The starting design was a nanobody that sat against a helical face of the flagellar protein FliT from Rhodobacterales, using its framework as well as its three CDR loops.

The FliT sequence, possibly a single domain of the protein, was: MMKLLTDRMLDRWISRLEKISDDLDDEIGWVCQEMVDTEWRLDRDEHDDEEEHVREQVADLGLREVSLWAQIDRAGLLLQKYTEERERRADLSNHARLSEMAMRGEVPA

The starting nanobody, numbered sequentially rather than by an antibody scheme, was: QVQLQESGGGLVQAGGSLRLSCAVSGIDVSDYPMYWYRQAPGKQRELVAIISRFDKILYADSAKGRFTISRDNTKNTVYLQMDNLKPEDTAVYYCNAKDAALNYWGQGTQVTVSS

Computed backbone of the complex, before any changes:
Amino acid sequence: MMKLLTDRMLDRWISRLEKISDDLDDEIGWVCQEMVDTEWRLDRDEHDDEEEHVREQVADLGLREVSLWAQIDRAGLLLQKYTEERERRADLSNHARLSEMAMRGEVPA
Amino acid sequence: QVQLQESGGGLVQAGGSLRLSCAVSGIDVSDYPMYWYRQAPGKQRELVAIISRFDKILYADSAKGRFTISRDNTKNTVYLQMDNLKPEDTAVYYCNAKDAALNYWGQGTQVTVSS
Repeated sequence: MMKLLTDRMLDRWISRLEKISDDLDDEIGWVCQEMVDTEWRLDRDEHDDEEEHVREQVADLGLREVSLWAQIDRAGLLLQKYTEERERRADLSNHARLSEMAMRGEVPA
Repeated sequence: QVQLQESGGGLVQAGGSLRLSCAVSGIDVSDYPMYWYRQAPGKQRELVAIISRFDKILYADSAKGRFTISRDNTKNTVYLQMDNLKPEDTAVYYCNAKDAALNYWGQGTQVTVSS
């Protein structure tokens, strides 16, 4: 699928993946902070009934964190793959340009 | 058995620097996101920095520009370099490692910044 993209479309996808990664970074920071804030409420020792509810909230945040790390890892791998393809295309274009110039005598072969 | 042990805390004058270390055993620090948190007296624990297993680094606003998280895979250790320290940075600093099945905390190291 990536190999069917034009250079322009590939650059646009790299930019989109960078924005997705930035948004995920913000969300994981918030989730991590919310987890410790929620755990801090357990130290208040107000009611046993509320303890179970707070522990359930922490567990839900933990599941969301696992999901976010999976998305962050996937975005990173896709960015690496798309960036490597874009660099490969740039290298091939440079080789073609230099070879054509060398055939015309503009650059030594 | 997973064990995280922080060190490098102490008393420092404002404007000074400290380097915290988190020595880890039982897991490989290169396989997990690693975290620094801090907790000042009477306050909630707050996130300071994260380093992902792909070396993506995140800082809380309070740490940006002054603190640097890093990882040394050969020593299985995570660091927090803290520069231009302020009295507001006074806290117990905690190292944390977690994934779906793991949530491990160190015991903390005290950092005290005098004016």

All structures and binding effects described here were computed, and none was measured.

The binder's P33, Y35, I50 and S52 gathered around the target's W69. Acidic target residues bordered this patch, with D25 paired to the binder's K56, E65 to Y35 and K98, and D73 to R53. Framework residues lay along the target's Q33, V36, D37 and W40. Each design was made from, and compared with, the best so far, called the template.

The first design changed L to F at position 58 in CDR2, where leucine packed against the target's D25. For binding to the target, this edit was predicted to be harmful. Phenylalanine touched D25 and G29, and the binder's L47 also reached G29, but K56 lost its hydrogen bond to the target's S21. The rigid ring may have shifted the loop.

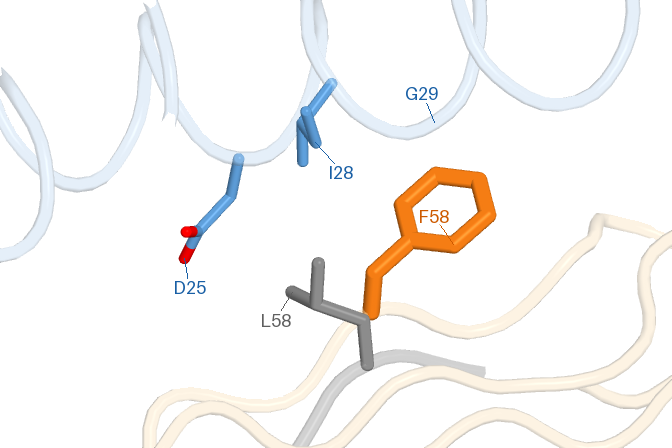
L to F at position 58 beside the target's D25, I28 and G29, with the old side chain gray, the new one orange and target residues blue. Throughout, dashed lines are the polar contacts of just the one model drawn; the text counts only contacts that most of the models share.

The same leucine, resting on D25, was next edited from L to I at position 58. The predicted effect was a tighter hold, and this design became the template. Isoleucine kept the D25 contact and added the target's W69, while the binder's L47 again met G29. Branching nearer the backbone probably improved the fit without adding bulk.

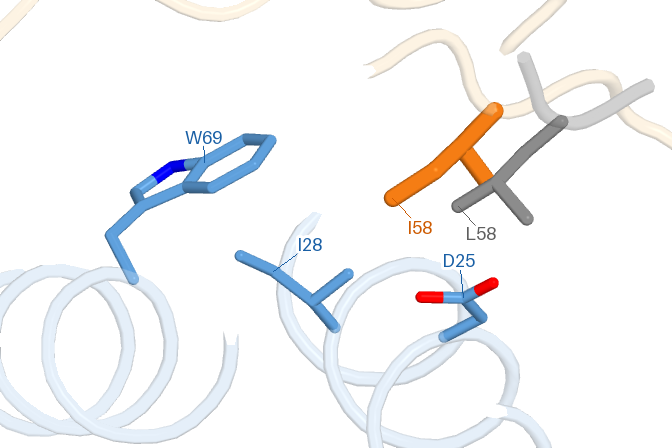
L to I at position 58, with the target's D25, I28 and W69.

Two edits followed together, Y to E at position 35 in CDR1 and I to V at position 58. Tyrosine had packed on the target's C32 and hydrogen-bonded to E65, while isoleucine touched D25 and W69. Here the pair lowered predicted binding. Valine contacted D25 and I28, the new glutamate lay close to the like-charged E65, and the binder's K98 lost its salt bridge there. Repulsion was a plausible cause, although neither edit was isolated.

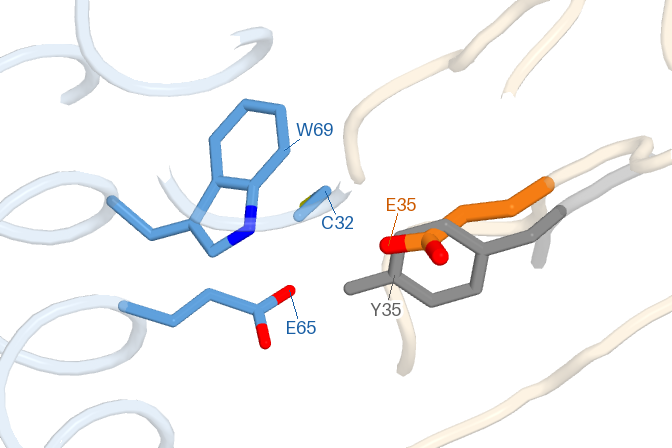
Y to E at position 35, with the target's C32, E65 and W69.

In CDR3, where alanine only grazed the target's V66, the edit was A to R at position 100. It was computed to be inconsequential for binding, and the template stood. Arginine packed on V66 but formed no salt bridge, so its charge apparently added little.

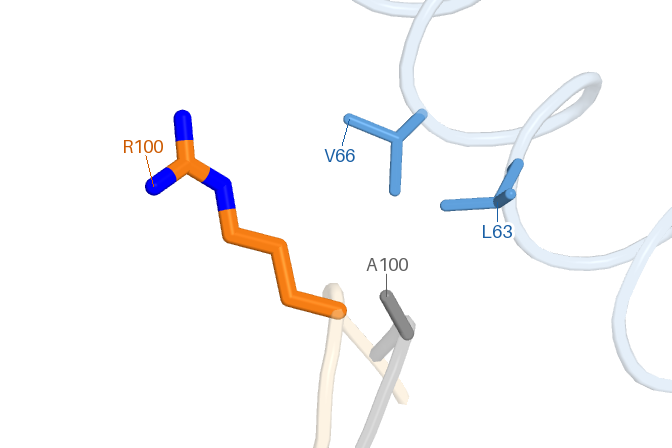
A to R at position 100, with the target's L63 and V66.

Another design combined P to V at position 33 in CDR1 with K to L at position 98 in CDR3. Proline had rested on the target's W69, and lysine had paired with E65. The modelled hold became looser. Valine still touched W69, while leucine lay against E65 without balancing its charge. That mismatch may have mattered, but so may the loss of proline's rigidity.

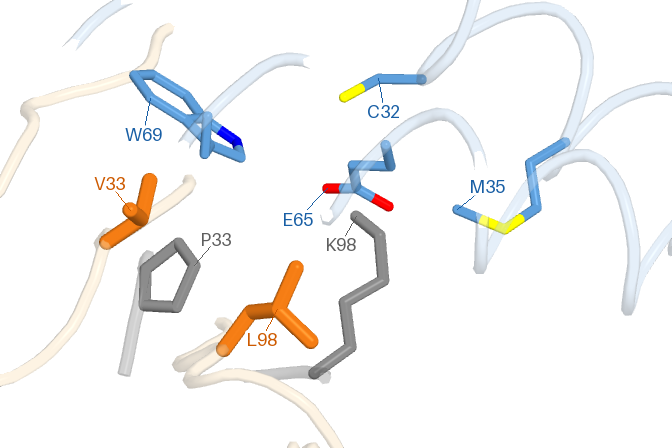
P to V at position 33 and K to L at position 98, with the target's C32, M35, E65 and W69.

The alanine at the edge of the target's V66 was then edited from A to S at position 100. This kept predicted binding steady and was not carried forward. Serine made no lasting target contact, which suggested that this position contributed little.

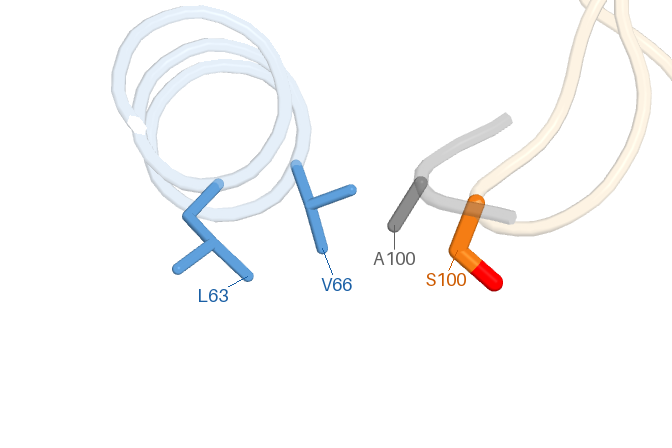
A to S at position 100, with the target's L63 and V66.

In CDR2, I to V at position 50 removed one methyl group from a side chain packed against the target's W69. The edit was predicted to be severely harmful. No reliable bound arrangement emerged, so new contacts could not be read. The full reach of isoleucine may have been needed to seat the binder on the tryptophan.

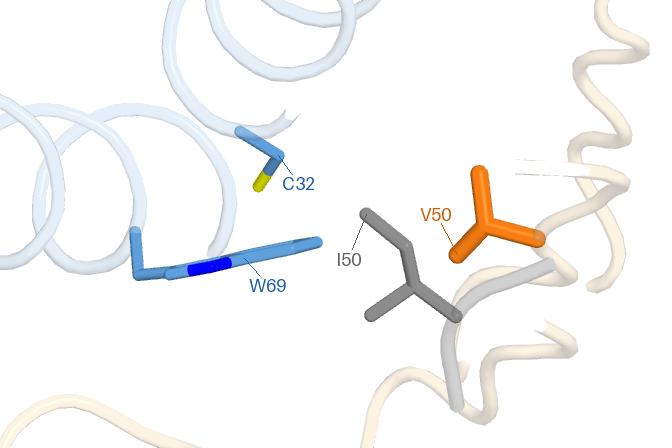
I to V at position 50, with the target's C32 and W69.

The edit Y to F at position 35 removed the hydroxyl from the tyrosine that touched the target's C32 and bonded to E65. The predicted hold was far looser. Phenylalanine retained the C32 contact but could not form the hydrogen bond. The target's carboxylate was probably left without a partner beside a nonpolar ring.

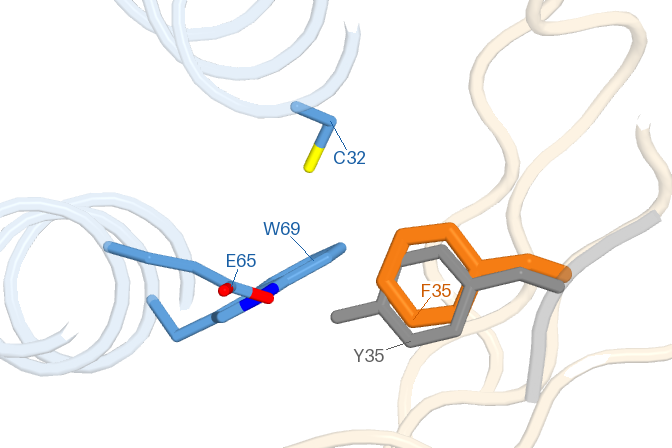
Y to F at position 35, with the target's C32, E65 and W69.

The next design paired P to S at position 33 with S to N at position 52 in CDR2, replacing two residues that packed on the target's W69. Together they left predicted binding about level, and the template was retained. Serine at 33 only brushed W69, whereas asparagine packed against it. Both edits may have been mild, or their effects may have cancelled.

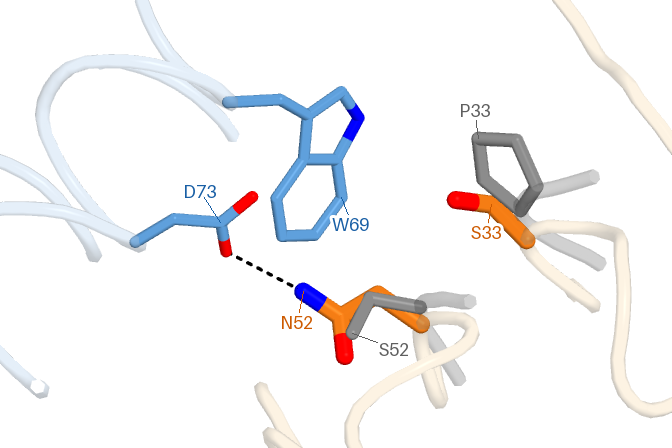
P to S at position 33 and S to N at position 52, with the target's W69 and D73.

Y to E at position 35 was then combined with A to W at position 100. The tyrosine had engaged the target's C32 and E65, and the alanine had scarcely reached V66. For binding, the combination was predicted to be harmful. Tryptophan packed on V66, and glutamate again sat near E65. Repulsion was the likelier explanation, since both designs containing this glutamate had lost ground, though it was never tested alone.

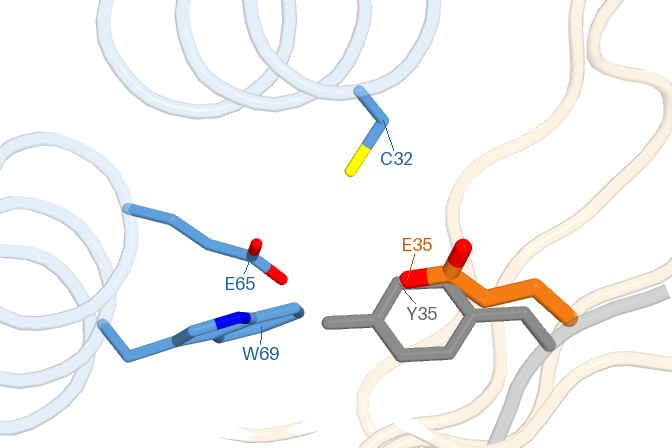
Y to E at position 35, with the target's C32, E65 and W69.

The edit S to G at position 52 removed a small side chain lying against the target's W69. The computed hold tightened, and this design became the template. Glycine hardly touched W69, and the binder's K98 lost its salt bridge to E65, so the contacts did not explain the gain. Glycine may have allowed CDR2 a more favorable backbone shape.

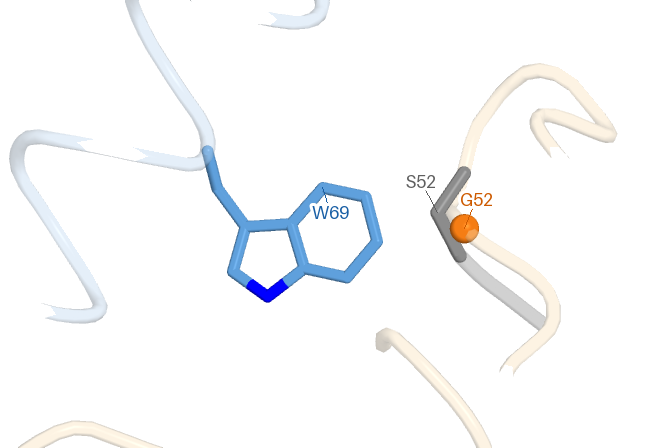
S to G at position 52, with the target's W69.

On this template, tyrosine packed on the target's C32 and hydrogen-bonded to both E65 and W69, and the edit was Y to R at position 35. It lowered predicted binding. Arginine kept C32 and formed a salt bridge with E65, and the binder's Y37 and I50 also gained contacts with C32, but the bond to W69 was gone. The broad guanidinium group may have fitted poorly despite its complementary charge.

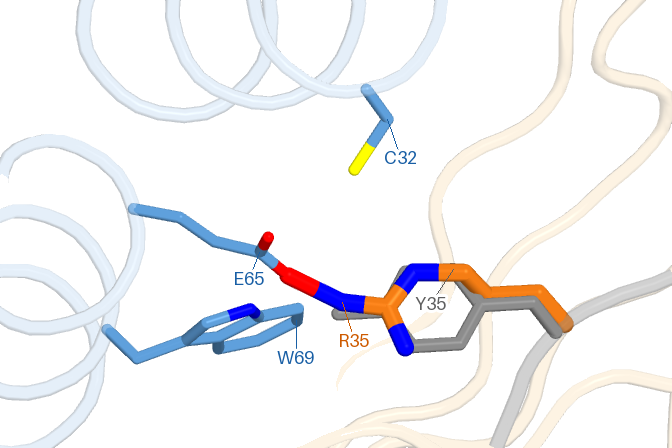
Y to R at position 35, with the target's C32, E65 and W69.

P to W at position 33 was next made alongside F to L at position 54 in CDR2. Proline had touched the target's W69, and phenylalanine its D73. The pair was predicted to be beneficial, and both edits entered the template. Tryptophan spanned V66 and W69, while leucine kept the D73 contact. Elsewhere in the binder, K98 regained its salt bridge to E65, A100 settled on V66, and R53 lost its bridge to D73. Wider hydrophobic coverage was a reasonable explanation, but neither edit could be credited alone.

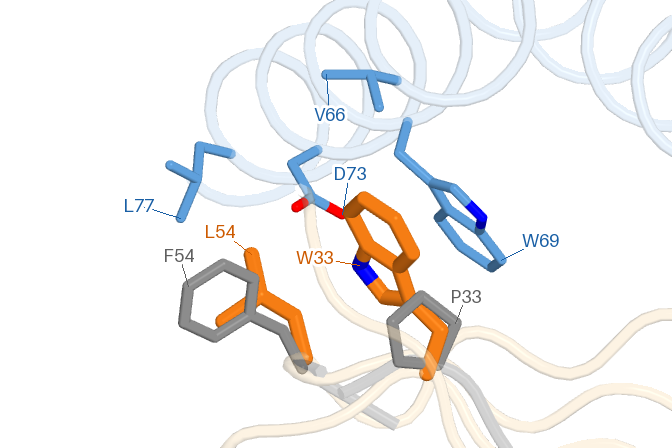
P to W at position 33 and F to L at position 54, with the target's V66, W69, D73 and L77.

The edit K to Y at position 56 in CDR2 replaced a lysine that hydrogen-bonded to the target's S21, formed a salt bridge with D25 and packed on W69 and I72. The expected effect was a looser hold. Tyrosine hydrogen-bonded to D25 and packed on D25 and I72, while the binder's A100 slipped off V66. A neutral hydroxyl was probably a poor substitute for a positive charge here.

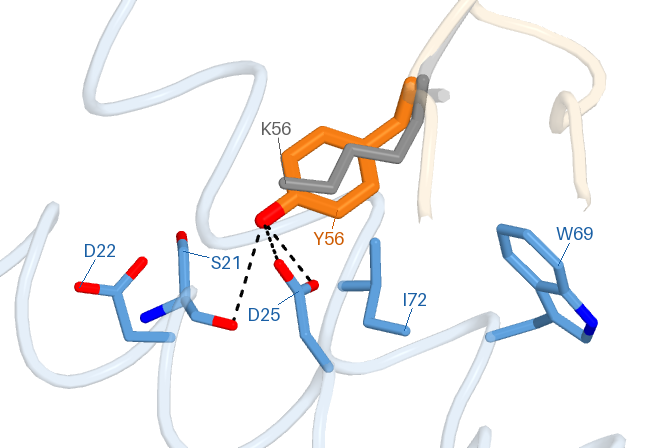
K to Y at position 56, with the target's S21, D22, D25, W69 and I72.

The same lysine, with its contacts to S21, D25, W69 and I72, was then edited from K to R at position 56. Here predicted binding held steady, and the template kept lysine. Arginine bridged to the target's D22 and D25 and packed on I72, but gave up S21 and W69. A long, positive side chain appeared to matter more than its exact partners.

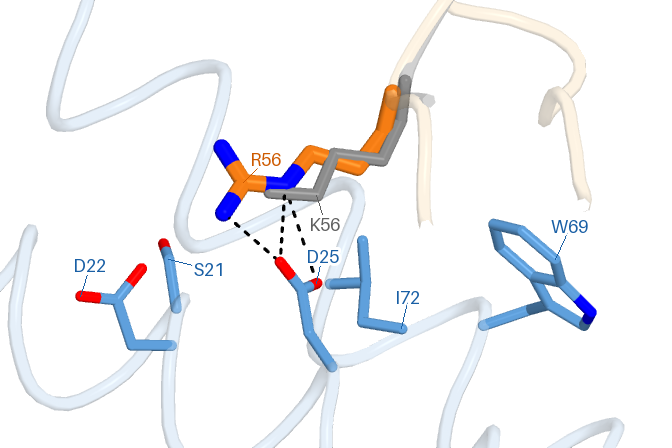
K to R at position 56, with the target's S21, D22, D25, W69 and I72.

Y to K at position 35 again replaced the tyrosine that engaged the target's C32, E65 and W69. The edit was predicted to be inconsequential and was not retained. Lysine packed on C32 and formed a salt bridge with E65, while the binder's W33 gained E65 and A100 lost V66. Arginine had made the same direct contacts, so these did not explain the difference. Lysine's slimmer tip, or the altered template, may have been responsible.

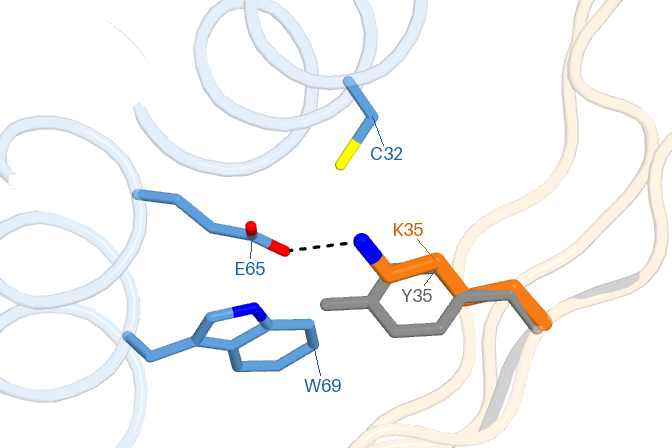
Y to K at position 35, with the target's C32, E65 and W69.

K to V at position 56 put a short, nonpolar residue in place of the lysine that reached the target's S21, D25, W69 and I72. The predicted hold became far looser, and no dependable pose was found. Valine lacked both the charge of arginine and the reach and hydroxyl of tyrosine, which probably left D25 unsatisfied.

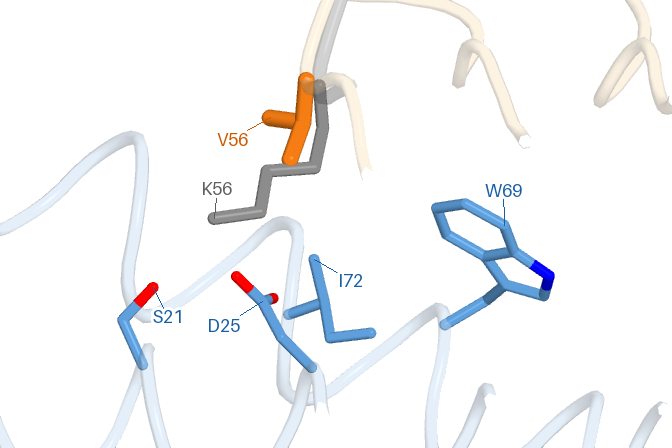
K to V at position 56, laid onto the template's pose, with the target's S21, D25, W69 and I72.

The edit I to Y at position 58 replaced an isoleucine that, in this template, packed only on the target's D25. It sharply lowered predicted binding. Tyrosine touched D25 and G29, and the binder's I50 and R53 gained contacts with I28 and D73, respectively. However, the binder's W33 left V66 and K56 left W69. As with phenylalanine, a ring here seemed to displace neighboring interactions.

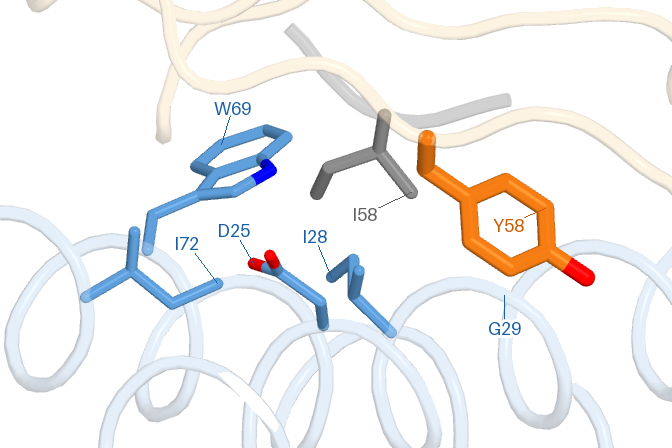
I to Y at position 58, with the target's D25, I28, G29, W69 and I72.

The best design overall therefore carried four edits: P to W at position 33, S to G at 52, F to L at 54 and L to I at 58. It was predicted to bind far better than the starting design, with a confidently modelled interface.

Its sequence was: QVQLQESGGGLVQAGGSLRLSCAVSGIDVSDYWMYWYRQAPGKQRELVAIIGRLDKIIYADSAKGRFTISRDNTKNTVYLQMDNLKPEDTAVYYCNAKDAALNYWGQGTQVTVSS

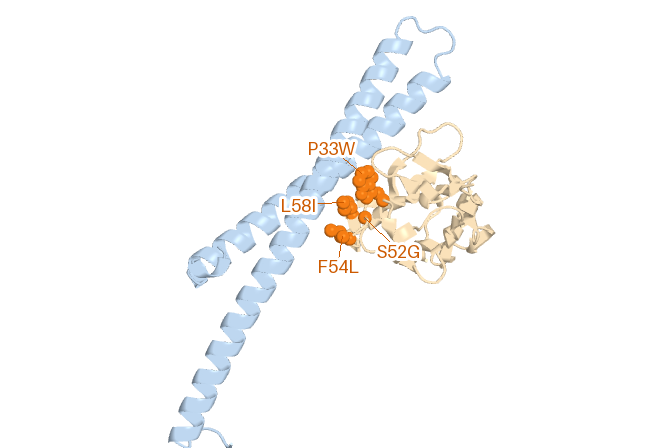
The whole final complex, with the target pale blue, the binder pale orange and side chains that differ from the start as orange spheres.

Taken together, the predictions favored a binder that covered the target's W69 with hydrophobic side chains and gave the nearby E65 and D25 polar partners. At W69, this meant isoleucine at binder position 50, with tryptophan at 33 extending to V66, although that tryptophan was assessed only together with leucine at 54. Position 35 was best served by tyrosine or lysine, each able to touch C32 and donate a hydrogen bond to E65. Position 56 called for lysine or arginine facing D25. Isoleucine was preferred at 58 and glycine at 52, whereas position 100 tolerated both arginine and serine. The framework residues Y37, Q44, R45 and L47 completed the interface along the target's G29, Q33, V36 and W40, but were never varied. The predictions argued against aromatic rings at 58, shortening position 50 to valine, uncharged residues at 56, and phenylalanine, arginine or, probably, an acidic residue at 35.